# Designing a minibinder against a Xanthomonas DUF4288 protein

A tryptophan sits on a strand of this target, a DUF4288 domain-containing protein from an unclassified Xanthomonas, offering its broad ring to a 92-residue minibinder. Every structure and outcome here is computed, not measured.

Target sequence: MPAYLYTVWFRDNAVDQCEQDHEWPACIEIVAPHAELAAAWGTALASDYARRHVGLTRLGQSIEALAAGPSGKLPLVQYGAPATDAEIGW

Starting binder: MKKRYRIRIKLRERDKENGEYTYREFDFIAETDDEEELIEIAFEIIEEIAKKFGLPLAILYESFDDGNAKTFAFVSLDTGAILTVRVVEIED

Predicted starting complex, target first:
């Protein structure tokens, strides 16, 4: 089953704009039948994360196919499977 | 008229043995009156860091106009490292 790199950017409105952690990227690899489902699952994970962490605003996101499969270097989740904060690594 | 910028960089690496993240931070000052020169300075620093730590980087996200700040990020799929760069104008 294909793997995808899902990236979403967060802005932390509780952190001053001059600080390093005001905006930061969150990456995760998702196994899914195709890119649209991978992106939808990434969006669900990111929306739930932002709901649970006060002050976070989602900015933009991207989805890219991993032609060689999962990298083994980033967290990996399955489409449709719930994941904890520890499992997503954000 | 030249302006001063703080270039702050955070490198997140994953420890292969315990799976925990470690962080390195870099902090530089640049003076320039040319935005293109500022970006070139930032990229030179990024490439030196990438070379020093063996990070074949690909850009994820580039530049936000959030007042006087810009942010870039790079990911290394070979290592799992993420390098985030934030450039802020210093007002004095």
């Amino acid at each position: 089953m294909p793997a995808y790199l899902y990236t979403v950017w967060f802005r932390d409105n509780a952190v001053d704009q001059c600080e390093q952690d005001h905006e930061w990227p969150a990456c995760i690899e998702i196994v899914a039948p195709h890119a649209e489902l991978a992106a939808a699952w990434g969006t669900a994970l990111a929306s739930d994360y932002a709901r649970r962490h006060v002050g976070l605003t989602r900015l933009g996101q991207s989805i890219e196919a991993l032609a060689a499969g999962p990298s083994g270097k980033l967290p990996l989740v399955q489409y449709g499977a719930p994941a904890t904060d520890a499992e997503i690594g954000w | 008229m030249k302006k001063r910028y703080r270039i702050r960089i955070k490198l997140r690496e994953r420890d292969k043995e315990n799976g925990e993240y470690t962080y390195r931070e870099f902090d530089f000052i640049a003076e320039t009156d040319d935005e293109e020169e500022l970006i070139e300075i930032a990229f030179e620093i990024i490439e030196e860091i990438a070379k020093k730590f063996g990070l074949p980087l690909a850009i994820l996200y580039e530049s936000f106009d959030d007042g006087n700040a810009k942010t870039f990020a790079f990911v290394s799929l070979d290592t799992g490292a993420i390098l985030t760069v934030r450039v802020v104008e210093i007002e004095d």

Each step makes substitutions in the binder and compares the result with the parent, the best design so far. At the start, binder strands 3 and 4 cover the target's Trp9, while strands 1 and 5 meet its loop from Gln17 to His22.

## The strands facing Trp9

Does p.Phe64Met with p.Phe72Asp weaken the interaction? Yes, the prediction is far worse, and the parent stays. Phe64 rests on target Leu59 and Phe72 grazes target Trp9, but the variant cannot be placed with confidence. Losing aromatic bulk or putting aspartate in a strand may be responsible; the two effects cannot be separated.

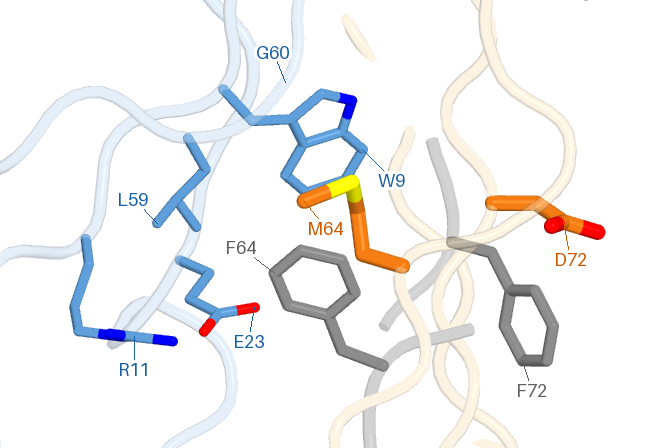
p.Phe64Met and p.Phe72Asp near target Trp9 and Leu59, with old side chains gray, new ones orange and target residues blue. Dashes in these pictures mark polar contacts in a single prediction; some don't hold up in repeat predictions, and the text doesn't count them.

Does p.Tyr21Ser with p.Tyr61Arg hurt or help? It helps predicted binding, and both carry forward. On strand 2, Ser21 gives up tyrosine's faint contact with target Pro75 and Gly89. On strand 3, Arg61 keeps tyrosine's packing on target Trp9, adding hydrogen bonds to target Thr7 and Ser62 and a salt bridge to target Glu64. Arginine's long stem and charged tip plausibly suit this mixed surface, though neither substitution is tested alone.

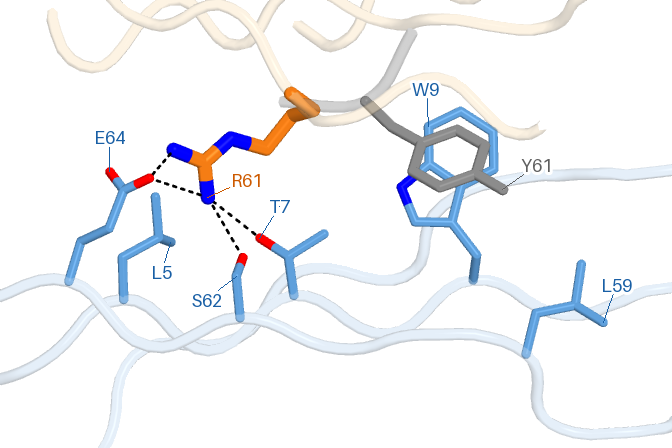
p.Tyr61Arg beside target Thr7, Trp9, Ser62 and Glu64.

Might p.Phe72Tyr make a weaker binder? Yes, it is predicted to be weaker and is dropped. Either ring on strand 4 only brushes target Trp9, so the contacts do not explain the decline.

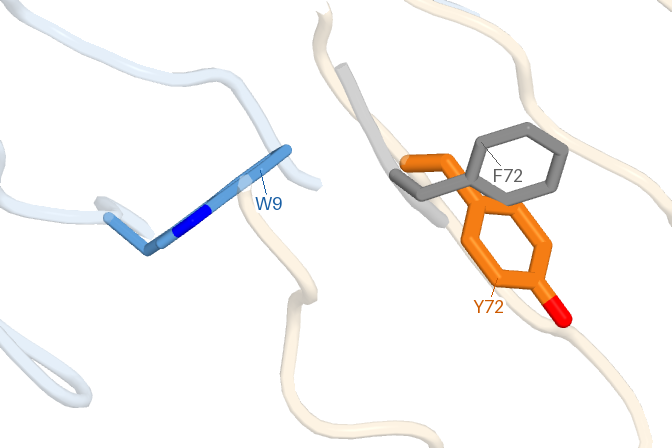
p.Phe72Tyr near target Trp9.

Does binding rise after p.Ala73Ile with p.Leu77Glu? No, modelled binding falls sharply, and the parent stands. Ala73, on strand 4, lies against target Trp9 and Pro25, and loop residue Leu77 against target Leu66. The variant has no reliable placement. A charge replacing a hydrophobic contact could be costly, but isoleucine's branched shape may also matter.

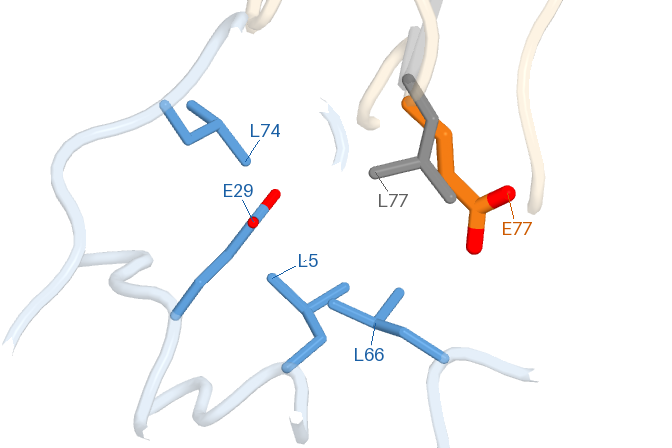
p.Leu77Glu, laid onto the parent's pose, near target Leu5, Glu29, Leu66 and Leu74.

## Around the central sheet

Could p.Glu25Arg boost affinity? Yes, it is predicted to, and it joins the parent. Glu25, on strand 2, has no lasting partner, whereas arginine forms a salt bridge with target Asp21. Binder Val75 also gains packing on target Cys27. Removing a negative charge near this acidic loop may count as much as the new bridge.

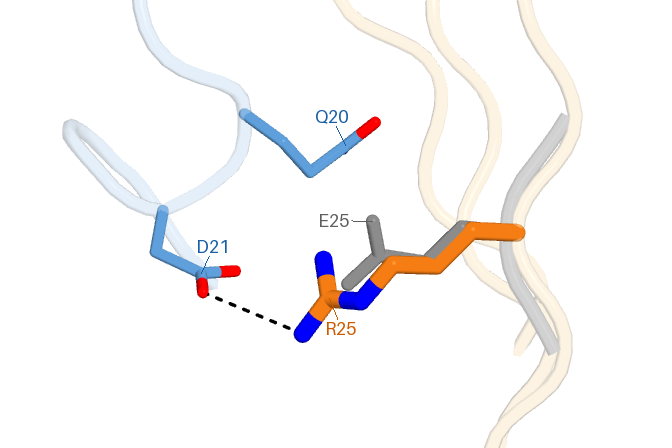
p.Glu25Arg beside target Gln20 and Asp21.

Does p.Leu77Arg weaken the interaction? Yes, greatly in the prediction, so leucine stays. Arginine trades packing on target Leu66 for a salt bridge to target Glu64. Binder Arg61, Ser63 and Val75 also lose packing on target Thr7, Trp9 and Cys27, respectively. The bridge apparently cannot repay the disturbed fit.

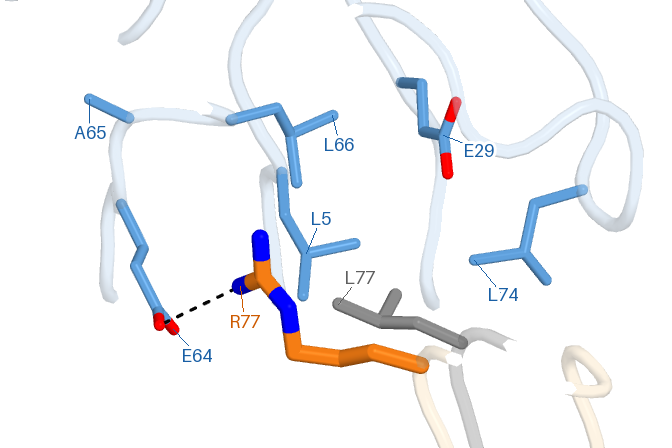
p.Leu77Arg among target Leu5, Glu64, Leu66 and Leu74.

Does p.Arg25His with p.Phe64Tyr hurt or help? Neither: computed binding is about level, and the parent is kept. His25 loses the bridge to target Asp21, while Tyr64 covers target Leu59 and Gly60 just as phenylalanine does. Unless the substitutions offset each other, that bridge seems dispensable here.

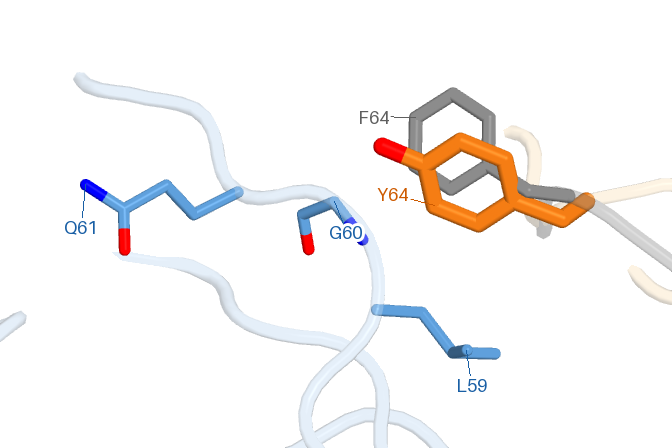
p.Phe64Tyr beside target Leu59 and Gly60.

Might p.Asp65Glu make a weaker binder? No, just an equivalent one in the model, and it is not adopted. Asp65, on strand 3, pairs with target Arg11 but also presses on the like-charged target Glu23. Glutamate merely skims Arg11, so lost attraction and relieved repulsion may cancel.

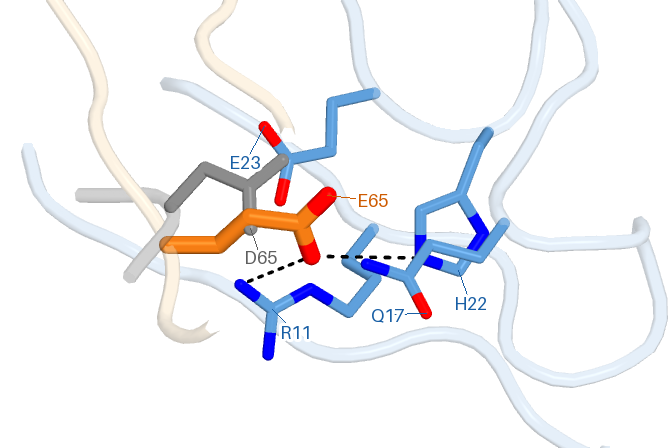
p.Asp65Glu near target Arg11 and Glu23.

Does binding rise after p.Glu62Ser, p.Thr71Leu and p.Ala73Leu together? Yes, predicted binding rises greatly, and all three carry forward. On strand 3, Ser62 hydrogen-bonds to target Trp9, which glutamate hardly reaches. On strand 4, Leu71 keeps threonine's contacts with target Trp9 and Glu23, while Leu73 extends alanine's packing on target Trp9 and Pro25 to Thr7.

Elsewhere, binder Arg8 and Arg25 gain hydrogen bonds to target Gln20, although Arg8 loses its bridge to target Glu19. A fuller hydrophobic enclosure of the tryptophan is a plausible explanation, but the credit belongs to the set.

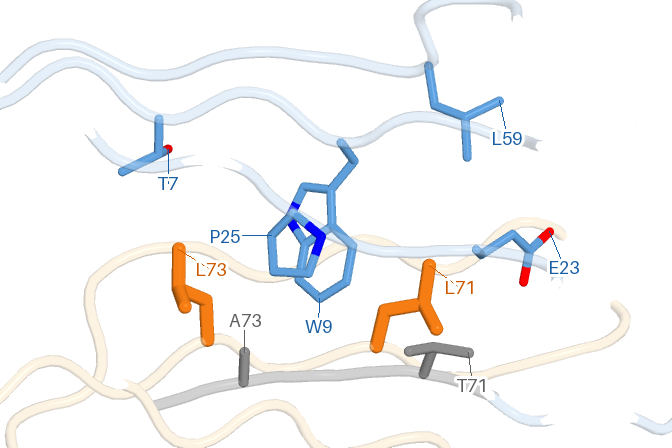
p.Ala73Leu and p.Thr71Leu against target Thr7, Trp9, Glu23 and Pro25.

## The rim by Pro75 and Gly89

Could p.Arg14Tyr, p.Tyr23Glu and p.Phe72Tyr boost affinity? No, they are expected to reduce it and are discarded. Arg14, on strand 1, lies on target Pro75 and hydrogen-bonds to the backbone of target Gly89; tyrosine keeps only the packing. Binder position 23 makes no persistent contact either way, and position 72 still just grazes target Trp9.

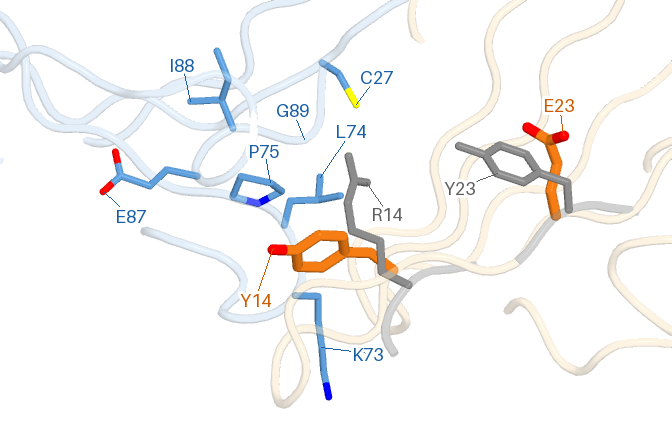
p.Arg14Tyr and p.Tyr23Glu near target Lys73, Pro75 and Gly89.

Does p.Arg14Tyr alone weaken the interaction? Yes, it weakens the modelled interaction, so arginine stays. Tyrosine loses both target Pro75 and Gly89 and only skims target Lys73, although binder Ile82 gains packing on target Cys27. Arginine's flexible reach to a backbone carbonyl seems hard for a rigid ring to copy.

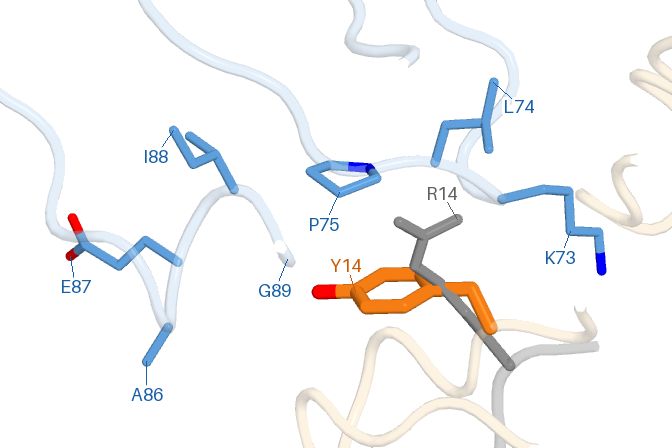
p.Arg14Tyr near target Lys73, Pro75 and Gly89.

Do p.Arg14Ser, p.Phe72Val and p.Asp78Glu hurt or help? They hurt predicted binding badly, and none is kept. Ser14 loses arginine's hold on the rim, presumably being too short. Val72 and loop residue Glu78 remain as marginal as their predecessors, by target Trp9 and Lys73 respectively. Binder Arg8 and Arg25 also lose their hydrogen bonds to target Gln20, so the damage extends beyond the rim.

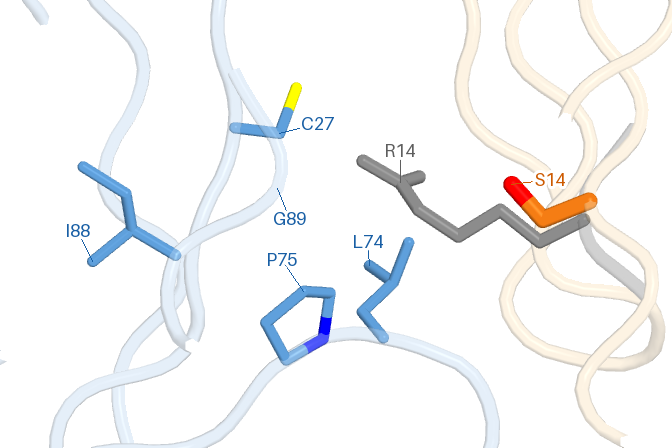
p.Arg14Ser near target Pro75, Ile88 and Gly89.

## Trp9 and the neighboring loops

Might p.Phe72Tyr make the present parent a weaker binder? No, the two are about equivalent in the prediction, and phenylalanine stays. Contact with target Trp9 remains faint. The earlier penalty does not recur, perhaps because the neighboring binder residues have changed.

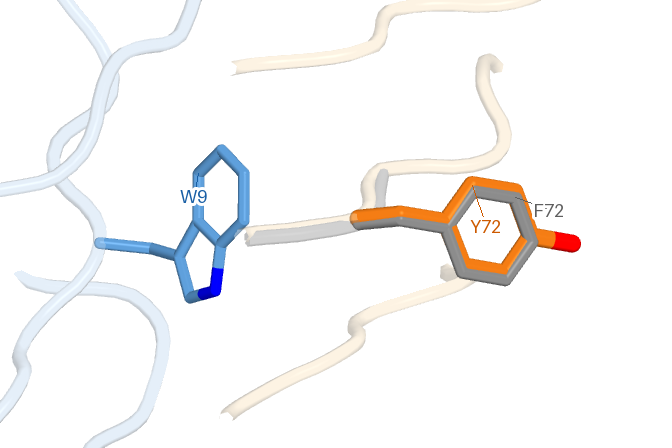
p.Phe72Tyr beside target Trp9.

Does binding rise after p.Asp66Thr? Yes, computed binding rises, and this becomes the parent. Loop residue Asp66 bridges to target Arg11 but sits close to target Glu23. Neutral threonine only lightly touches these and target Leu59, while binder Arg86 gains packing on target His22. Relief from repulsion may outweigh the lost bridge.

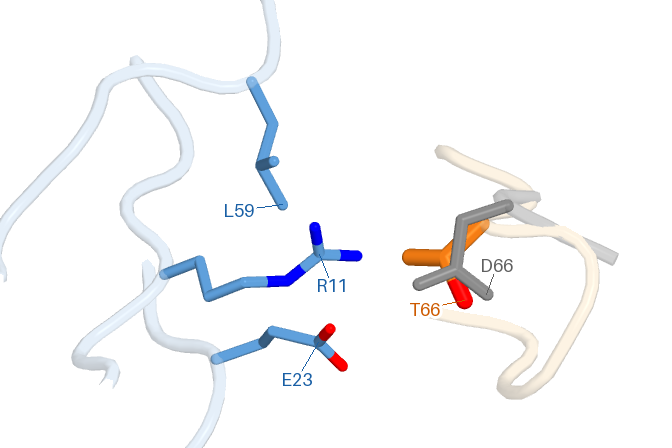
p.Asp66Thr near target Arg11, Glu23 and Leu59.

Could p.Arg8Phe, p.Arg14Tyr and p.Lys16Ala boost affinity? No, predicted affinity drops steeply, and the parent stands. On strand 1, Phe8 packs along target Cys18 to Gln20 but loses arginine's hydrogen bonds there. Tyr14 lies on target Lys73 to Pro75 without bonding to Gly89, and Ala16 removes a loop charge near target Lys73. Binder Arg25 and Thr84 also lose hydrogen bonds to target Gln20. Extra packing appears a poor exchange for this polar network.

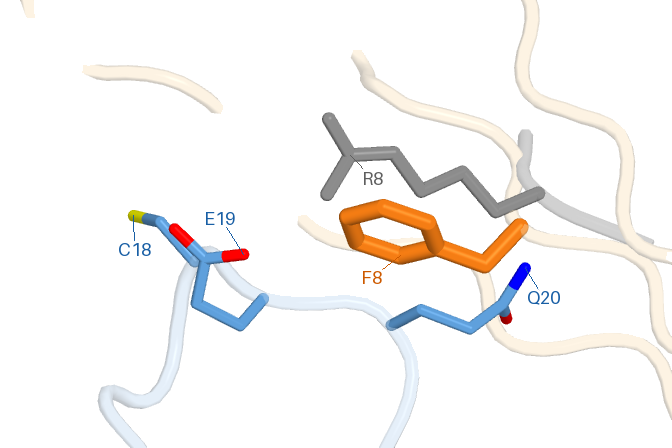
p.Arg8Phe beside target Cys18, Glu19 and Gln20.

Does p.Asn68Val weaken the interaction? No, the modelled interaction is essentially unaffected, and the parent is retained. Asn68, in a loop, scarcely reaches target Gln17, and valine has no regular partner. Binder Arg86 loses its packing on target His22, which suggests that this contact matters little by itself.

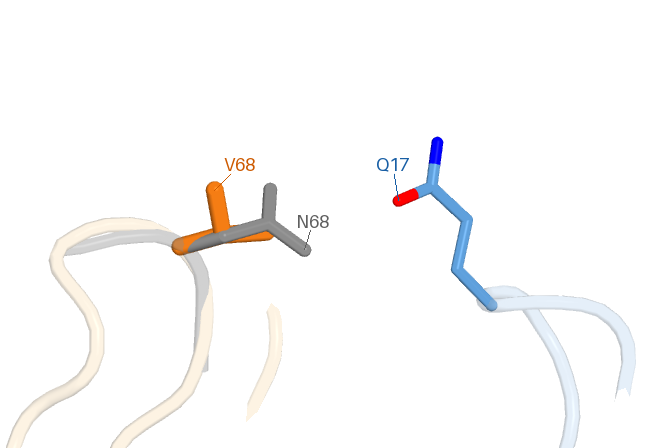
p.Asn68Val near target Gln17.

Does p.Leu77Met with p.Arg86Leu hurt or help? It hurts greatly in the prediction and is set aside. Leu77 now rests on target Ser71, whereas methionine reaches target Leu5, Leu66 and Leu74. On strand 5, Leu86 keeps packing on target Gln20 but forfeits arginine's hydrogen bonds to the backbone of target Gln17 and Glu19 and its bridge to target Glu23. That loss is the likelier cause, though it is not isolated.

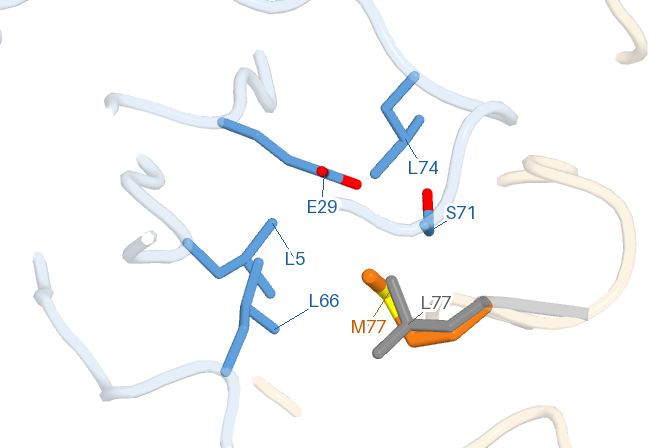
p.Leu77Met among target Leu5, Leu66, Ser71 and Leu74.

## The patch around Cys27 and Lys73

Might p.Arg14Tyr, p.Lys16Ala and p.Ile82Leu make a weaker binder? Yes, a weaker one is predicted, so none carries forward. On strand 5, Leu82 packs on target Cys27, which isoleucine only brushes, and Ala16 removes the like charge near target Lys73. However, Tyr14 merely skims target Lys73 and Pro75, and both it and binder Arg12 lack the parent's hydrogen bonds to target Gly89, a plausible cost.

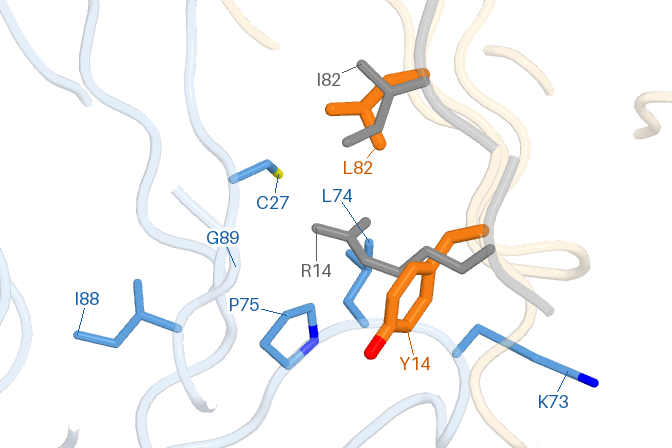
p.Arg14Tyr and p.Ile82Leu near target Cys27, Lys73, Pro75 and Gly89.

Does binding rise after p.Arg14Tyr alone in this parent? No, predicted binding falls, and arginine is retained. Tyrosine makes no stable contact in place of those with target Pro75 and Gly89, although binder Ile82 again settles on target Cys27. Every tyrosine variant at position 14 loses the Gly89 hydrogen bond, which supports the inference that it matters.

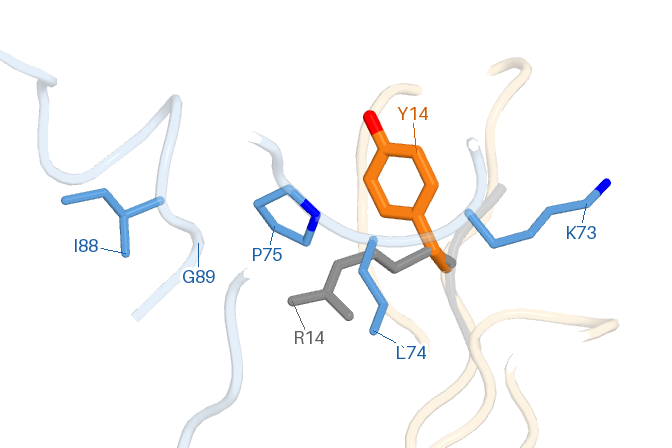
p.Arg14Tyr beside target Lys73, Pro75 and Gly89.

## What the target wants

The best design overall comes from the p.Asp66Thr step and also carries p.Tyr21Ser, p.Glu25Arg, p.Tyr61Arg, p.Glu62Ser, p.Thr71Leu and p.Ala73Leu. Its interface is modelled with confidence, and its predicted binding is far better than that of the starting binder.

Final binder: MKKRYRIRIKLRERDKENGESTYRRFDFIAETDDEEELIEIAFEIIEEIAKKFGLPLAILRSSFDTGNAKLFLFVSLDTGAILTVRVVEIED

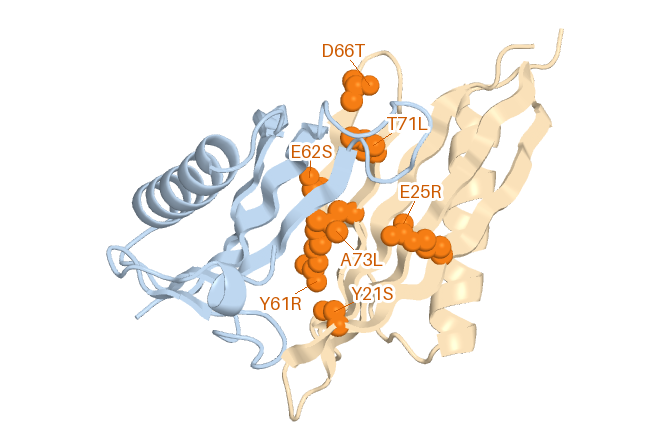
The whole final complex, with the target pale blue, the binder pale orange and side chains that differ from the start as orange spheres.

The predictions favor a hydrophobic center around target Trp9 and Pro25: leucines at binder positions 71 and 73, an aromatic ring at 64, and a small hydrogen-bonding serine at 62. Alongside, they favor Val75 on target Cys27 and leucine at 77.

Around that center, they favor long, positive hydrogen-bond donors. Binder Arg8, Lys10, Arg25 and Arg86 engage the target's acidic stretch from Gln17 to Glu23, Arg12 and Arg14 hold the backbone at target Gly89, and Arg61 pairs with target Glu64. Much of this support comes from contacts or combined substitutions, with arginine at 14 and 25 tested singly.

The predictions argue against tyrosine at binder position 14, a charge at 77, acidic residues at 25 and 66, and, less directly, hydrophobic replacements for Arg8 or Arg86. They favor a salt bridge only where it spares the surrounding packing and brings no like charges together.